Interviewer: What is the target, and where does the binder sit?

Designer: It is a YdcF family protein from Bacteroidota. The binder, an 84-residue miniprotein, lays two helices against two target loops and a nearby helical surface.

Interviewer: The target sequence is: MKNIIIILGSPNSSKGRLSKIAIGRAKKCLEIFNPAKDMILCTGGFGLHFNISKQPHADHLKRYLINNGILENCILPFANSSNTVEDATKAKEILLIYEAKEATIITTIYHLKRVQLIFDEILAGIEKKYFGVPNNMSEKSILKFEKHEINAIEGILRDGLYY

The starting binder is: KKIKKIIKDIILLILLIIINIIVDIIVDVVVVLILQKTQQQQKQQKPTTPKQKQQTKQEIEEVIEVAEEVQAELEQEVREKLLD

Folding the sequences together gives this model.
Amino acid sequence: MKNIIIILGSPNSSKGRLSKIAIGRAKKCLEIFNPAKDMILCTGGFGLHFNISKQPHADHLKRYLINNGILENCILPFANSSNTVEDATKAKEILLIYEAKEATIITTIYHLKRVQLIFDEILAGIEKKYFGVPNNMSEKSILKFEKHEINAIEGILRDGLYY
Amino acid sequence: KKIKKIIKDIILLILLIIINIIVDIIVDVVVVLILQKTQQQQKQQKPTTPKQKQQTKQEIEEVIEVAEEVQAELEQEVREKLLD
């Protein structure tokens, strides 16, 4: 096994319906996935602002991928994560178990800088590729998400990461 | 500042629960109306054909799909308004 594609989760509806953000990331995974070299790691568990459905967000991503032609044995088990730092720490545990030396991280452009900052630190020693898929949202929503990202990045640069 | 966040979190949870209940009721009502339409056709002594049975099933599936899409849009709007 050489490469693990890590799909970062986003909020889903209370019934588990994936957002346009999550679908965009999943579609990128479908586009680049090579069954000869890749395995897939879905991320995301529960949280009031993230997922209050009965299954973890990663299960909803997994179902979407299977319904779009990915074989279930290509999808790794993932422990439930509740934030981006936890995405990276739990992904690190799985990468070590499966002896993966490469990871491909899929997120959205608005989130890409913070994802790189977190994953470059926590997954040090693993060769990483990043994809930020286009923001598929209104300009008003983009500005709100970008403001949140700037504040969160400033916090990381000032105080470091806690994990 | 912590009290404001707690209130917003409680409001968000309540709104998500209310949206879920209302959408479920609307879907149930619409499904009943679709089934009553099919039942009225049977009372007019028209046999239910395989095509009619498949059309009824597809109609119900479409209602559920549209309702879930609308619910997801509403929940996203609520989350975005409470983000601030």

How is each replacement judged?

Designer: Each effect comes from comparing predicted interfaces, so structures and outcomes alike are computed, not measured.

Interviewer: Binder E68, on the second helix, grazes target K15 and R17. After E68D, does binding go down?

Designer: No, predicted binding stays about level, and the starting design remains the running best. D68 rests against R17 and forms a salt bridge, which may add little because binder E65 already pairs with that arginine.

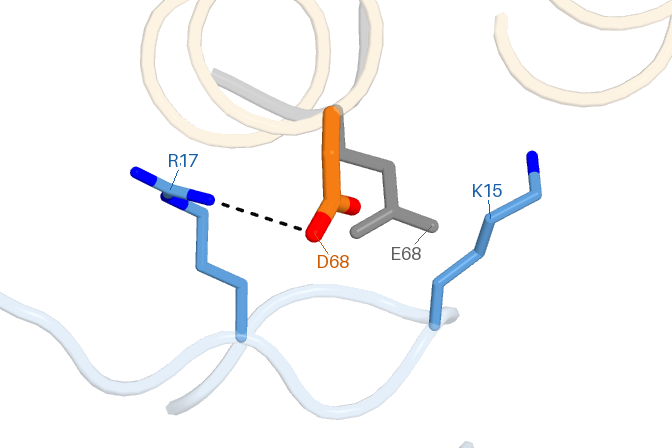
E68D beside target K15 and R17, with the old side chain gray, the new one orange and target residues blue. Throughout, dashed lines are the polar contacts of just the one model drawn; the discussion ignores those that don't recur across predictions.

Interviewer: Binder A72, on the same helix, lies against target R17. Does the A72P mutant bind more tightly than the running best?

Designer: No, modelled binding is far weaker, with no reliable placement on the target. Proline cannot donate a backbone hydrogen bond, so it probably disturbs the helix.

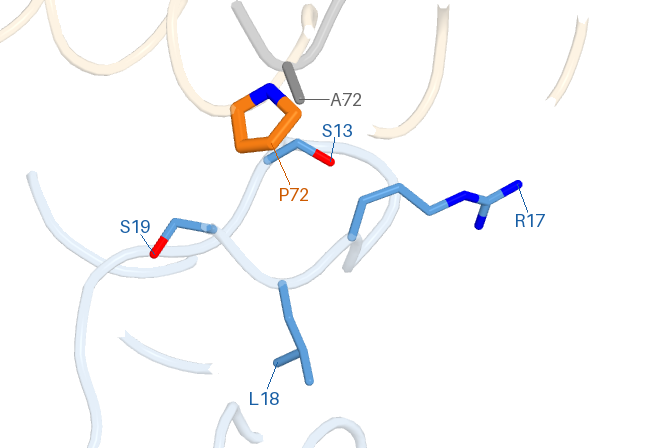
A72P with target S13, R17, L18 and S19.

Interviewer: Binder E75 contacts target S13 and hydrogen-bonds to both the backbone and side chain of S14. Does E75Q leave affinity intact?

Designer: No, predicted affinity drops sharply, and the binding arrangement becomes uncertain. Glutamine is similar in size but neutral, which suggests this loop needs a charged carboxylate to accept its hydrogen bonds.

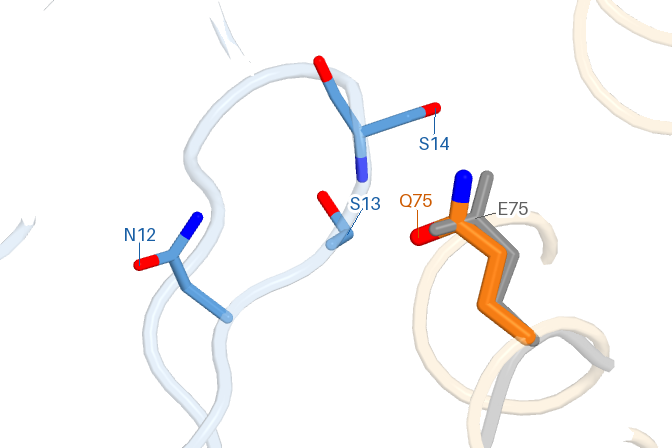
E75Q laid onto the earlier design's pose, with target N12, S13 and S14.

Interviewer: Binder D24, on the first helix, forms a salt bridge with target K15, while A72 meets target R17. Would D24E/A72N strengthen the grip?

Designer: No, it greatly weakens the predicted grip and leaves no dependable pose. The longer acid might misalign with K15, or asparagine might suit the helix poorly, but the two effects cannot be separated.

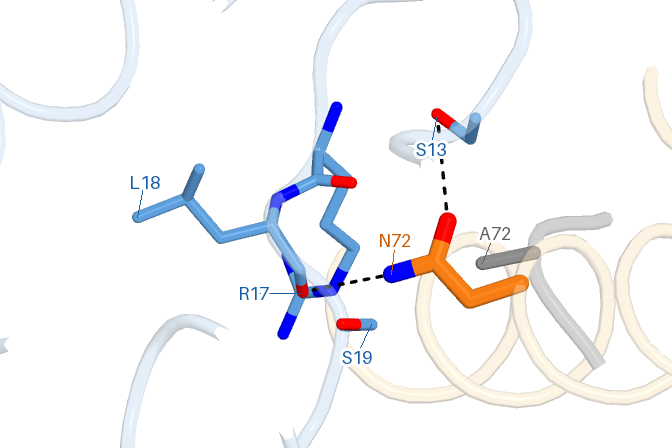
A72N with target S13, R17, L18 and S19.

Interviewer: Binder N20 hydrogen-bonds to target K15, and the binder's terminal D84 pairs with target K144. Would an N20S/D84S mutant lose grip?

Designer: Yes, its grip is expected to loosen drastically, and its position is unresolved. Serine may be too short to reach K15 and cannot form a salt bridge with K144. Either loss could matter.

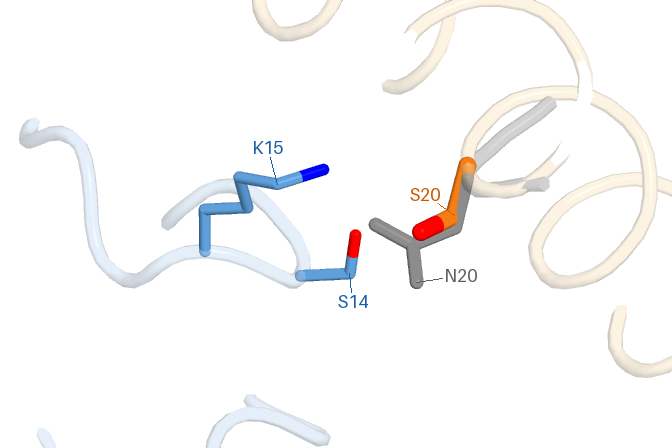
N20S laid onto the earlier design's pose, with target S14 and K15.

Interviewer: N20D/L82F changes that same partner of target K15, plus a binder leucine with no lasting target contact. What is your verdict?

Designer: Favourable: predicted binding goes up, and this becomes the running best. D20 makes a salt bridge with K15, F82 brushes target H49, and binder R79 now leans on target F50. Turning a neutral hydrogen bond into a charge pair is a plausible reason, though neither replacement is tested alone.

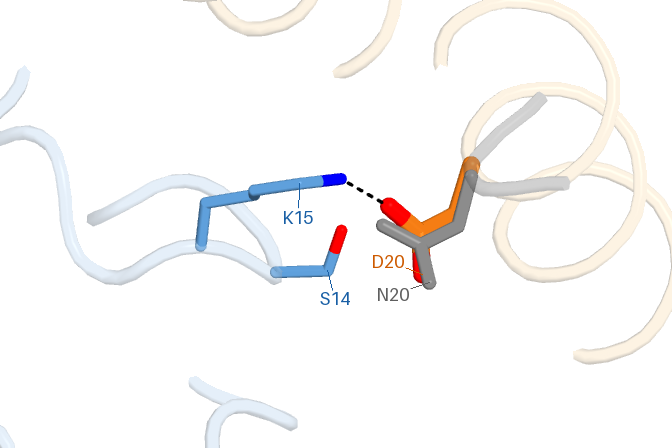
N20D with target S14 and K15.

Interviewer: In this new background, binder E68 still only skims target K15 and R17. Does binding fall after E68D?

Designer: No, computed binding holds roughly steady, so E68 stays. D68 also only skims those residues, and exchanging one loosely engaged acid for another probably changes little.

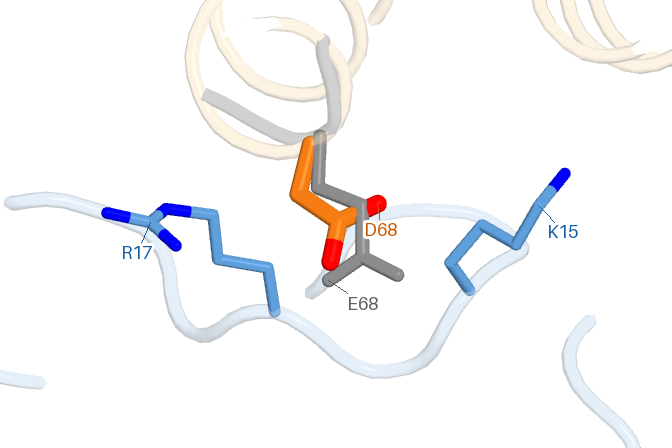
E68D with target K15 and R17.

Interviewer: Binder E59 has no persistent target contact, and E65 forms a salt bridge with target R17. Does E59Q/E65D bind more tightly than the running best?

Designer: Yes, it is predicted to bind more tightly, and both replacements carry forward. Q59 still makes no steady contact, D65 keeps the bridge, and binder E68 gains its own bridge to R17. The shorter acid may let two carboxylates share the arginine, although removing the charge at 59 could also contribute.

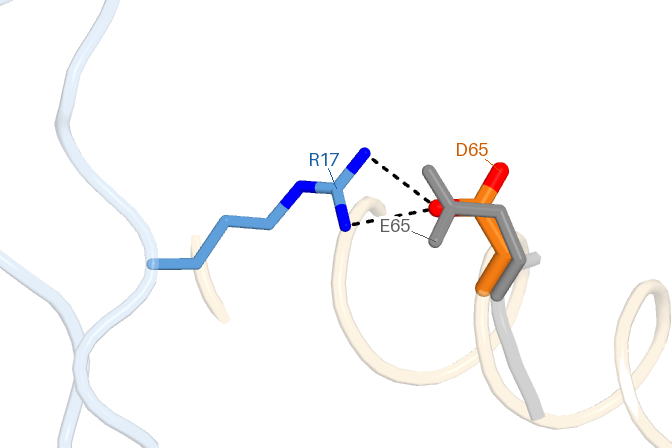
E65D with target R17.

Interviewer: Binder D9 touches target L48 and hydrogen-bonds to H49, while binder K81 sits near the like charges of target K140 and K144. Does D9L/K81E preserve affinity?

Designer: No, modelled affinity falls steeply, with no trustworthy pose. An acid at 81 ought to relieve repulsion, so I suspect the loss of D9's polar contact, but this pair cannot establish that.

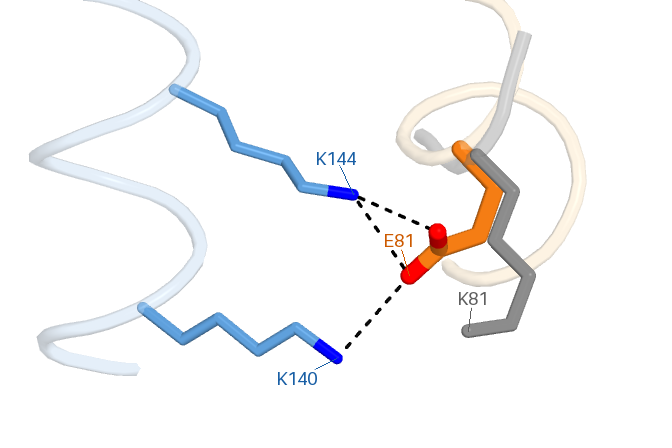
K81E with target K140 and K144.

Interviewer: Binder D24 still has its salt bridge to target K15. Would D24N strengthen the binder's hold?

Designer: No, it weakens the predicted hold, so D24 stays. N24 keeps a hydrogen bond to K15. Binder Q71 gains contacts with target S14 and K15, but binder R79 loses its hydrogen bond to the target's N12 backbone and its packing against F50. The charge at 24 seems to help seat the wider interface.

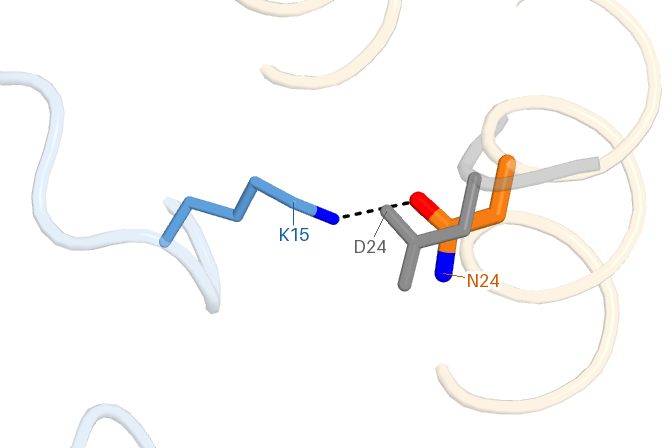
D24N with target K15.

Interviewer: Binder L12 nestles against target L48 and H49. Binder R79 hydrogen-bonds to the target backbone at N12, L48 and H49, and lies against H49 and F50. Would L12I/R79A lose grip?

Designer: Yes, the computed grip loosens severely, and no convincing complex emerges. Alanine cannot span the two target loops as arginine does, which is a likely cause, though isoleucine's different branching may also spoil packing.

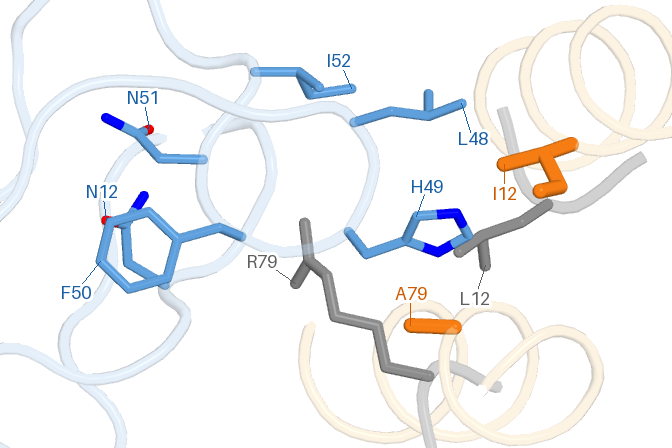
L12I/R79A with target N12, L48, H49, F50, N51 and I52.

Interviewer: Binder K81 remains close to the positive target residues K140 and K144. What verdict would you give K81D?

Designer: Neutral: predicted binding is flat, and the running best keeps K81. D81 does form a salt bridge with K144, perhaps too exposed to water to add much. Tolerance of an acid here adds to the suspicion that D9L harms the D9L/K81E mutant.

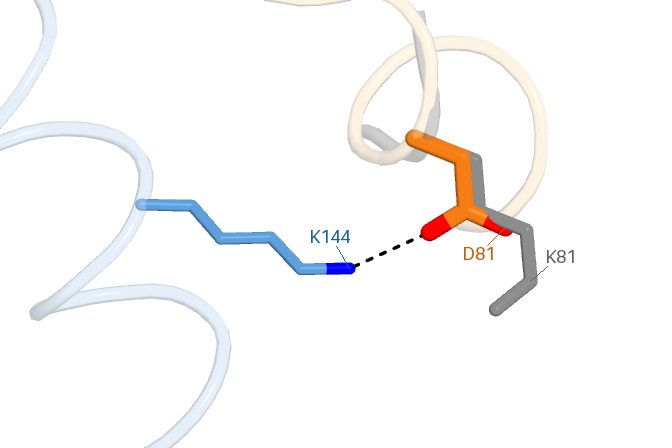
K81D with target K144.

Interviewer: Binder E75 holds target S13 and S14, and binder R79 links the two loops. Does binding go down after E75V/R79T?

Designer: Yes, predicted binding goes far down, and the binder has no well-defined placement. Valine's side chain cannot hydrogen-bond and threonine lacks arginine's reach, so both sets of contacts are probably lost.

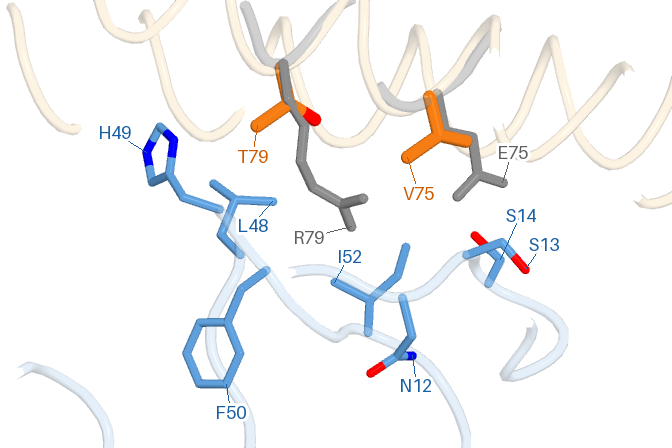
E75V/R79T laid onto the earlier design's pose, with target N12, S13, S14, L48, H49, F50 and I52.

Interviewer: Q52T/R79T replaces that loop-linking arginine along with binder Q52, which has no stable target contact. Is this mutant a tighter binder than the running best?

Designer: No, binding is expected to be much weaker, again without a credible pose. Every mutant lacking R79 fares badly, which points to the arginine, although each carries a second replacement.

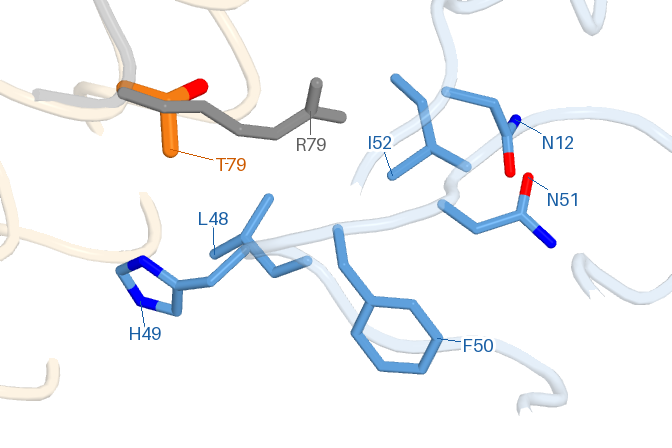
R79T laid onto the earlier design's pose, with target N12, L48, H49, F50, N51 and I52.

Interviewer: Binder A72 now makes only glancing contact with target S13 and R17. Does A72V leave affinity unchanged?

Designer: No, predicted affinity actually increases, making this the running best. V72 fits against target S13 and S19, while binder E68 and Q71 gain packing against target R17 and K15, respectively. A modestly larger nonpolar side chain probably fills spare room without proline's backbone disruption or asparagine's polarity.

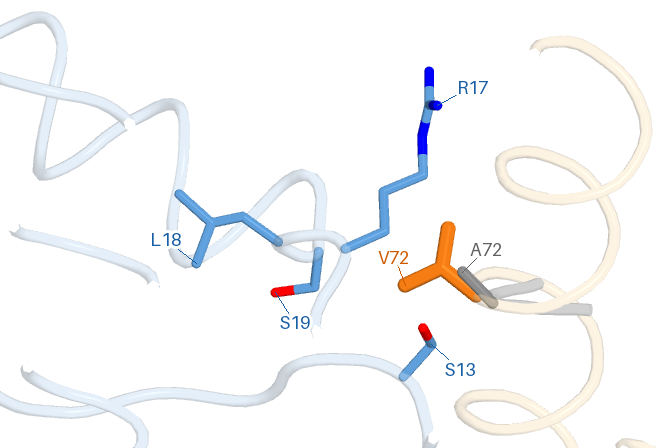
A72V with target S13, R17, L18 and S19.

Interviewer: Which design comes out best overall?

Designer: The one carrying N20D/E59Q/E65D/A72V/L82F, whose predicted binding is far better than the start's and whose interface is confidently modelled. Its sequence is: KKIKKIIKDIILLILLIIIDIIVDIIVDVVVVLILQKTQQQQKQQKPTTPKQKQQTKQQIEEVIDVAEEVQVELEQEVREKFLD

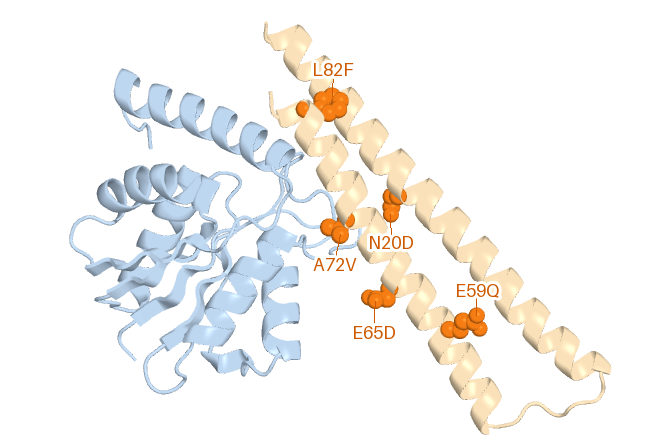
The whole final complex, with the target pale blue, the binder pale orange and the side chains that differ from the start as orange spheres.

Interviewer: What does this target want from a binder?

Designer: The predictions favour acids around the target's basic loop residues: binder D20 and D24 for K15, and binder D65 and E68 for R17. They also favour glutamate at 75 to hydrogen-bond with target S14, a compact nonpolar valine at 72 against target S13 and S19, and arginine at 79 to join the two loops. On the binder's first helix, D9, L12 and L13 cover target L48 and L16 meets target I52, though their individual contributions are untested.

The predictions argue against proline at 72, neutralising 24 or 75, and probably shortening 79 or making 9 hydrophobic. An extra salt bridge is not automatically a gain, since the one from binder position 81 to target K144 leaves modelled binding about where it is.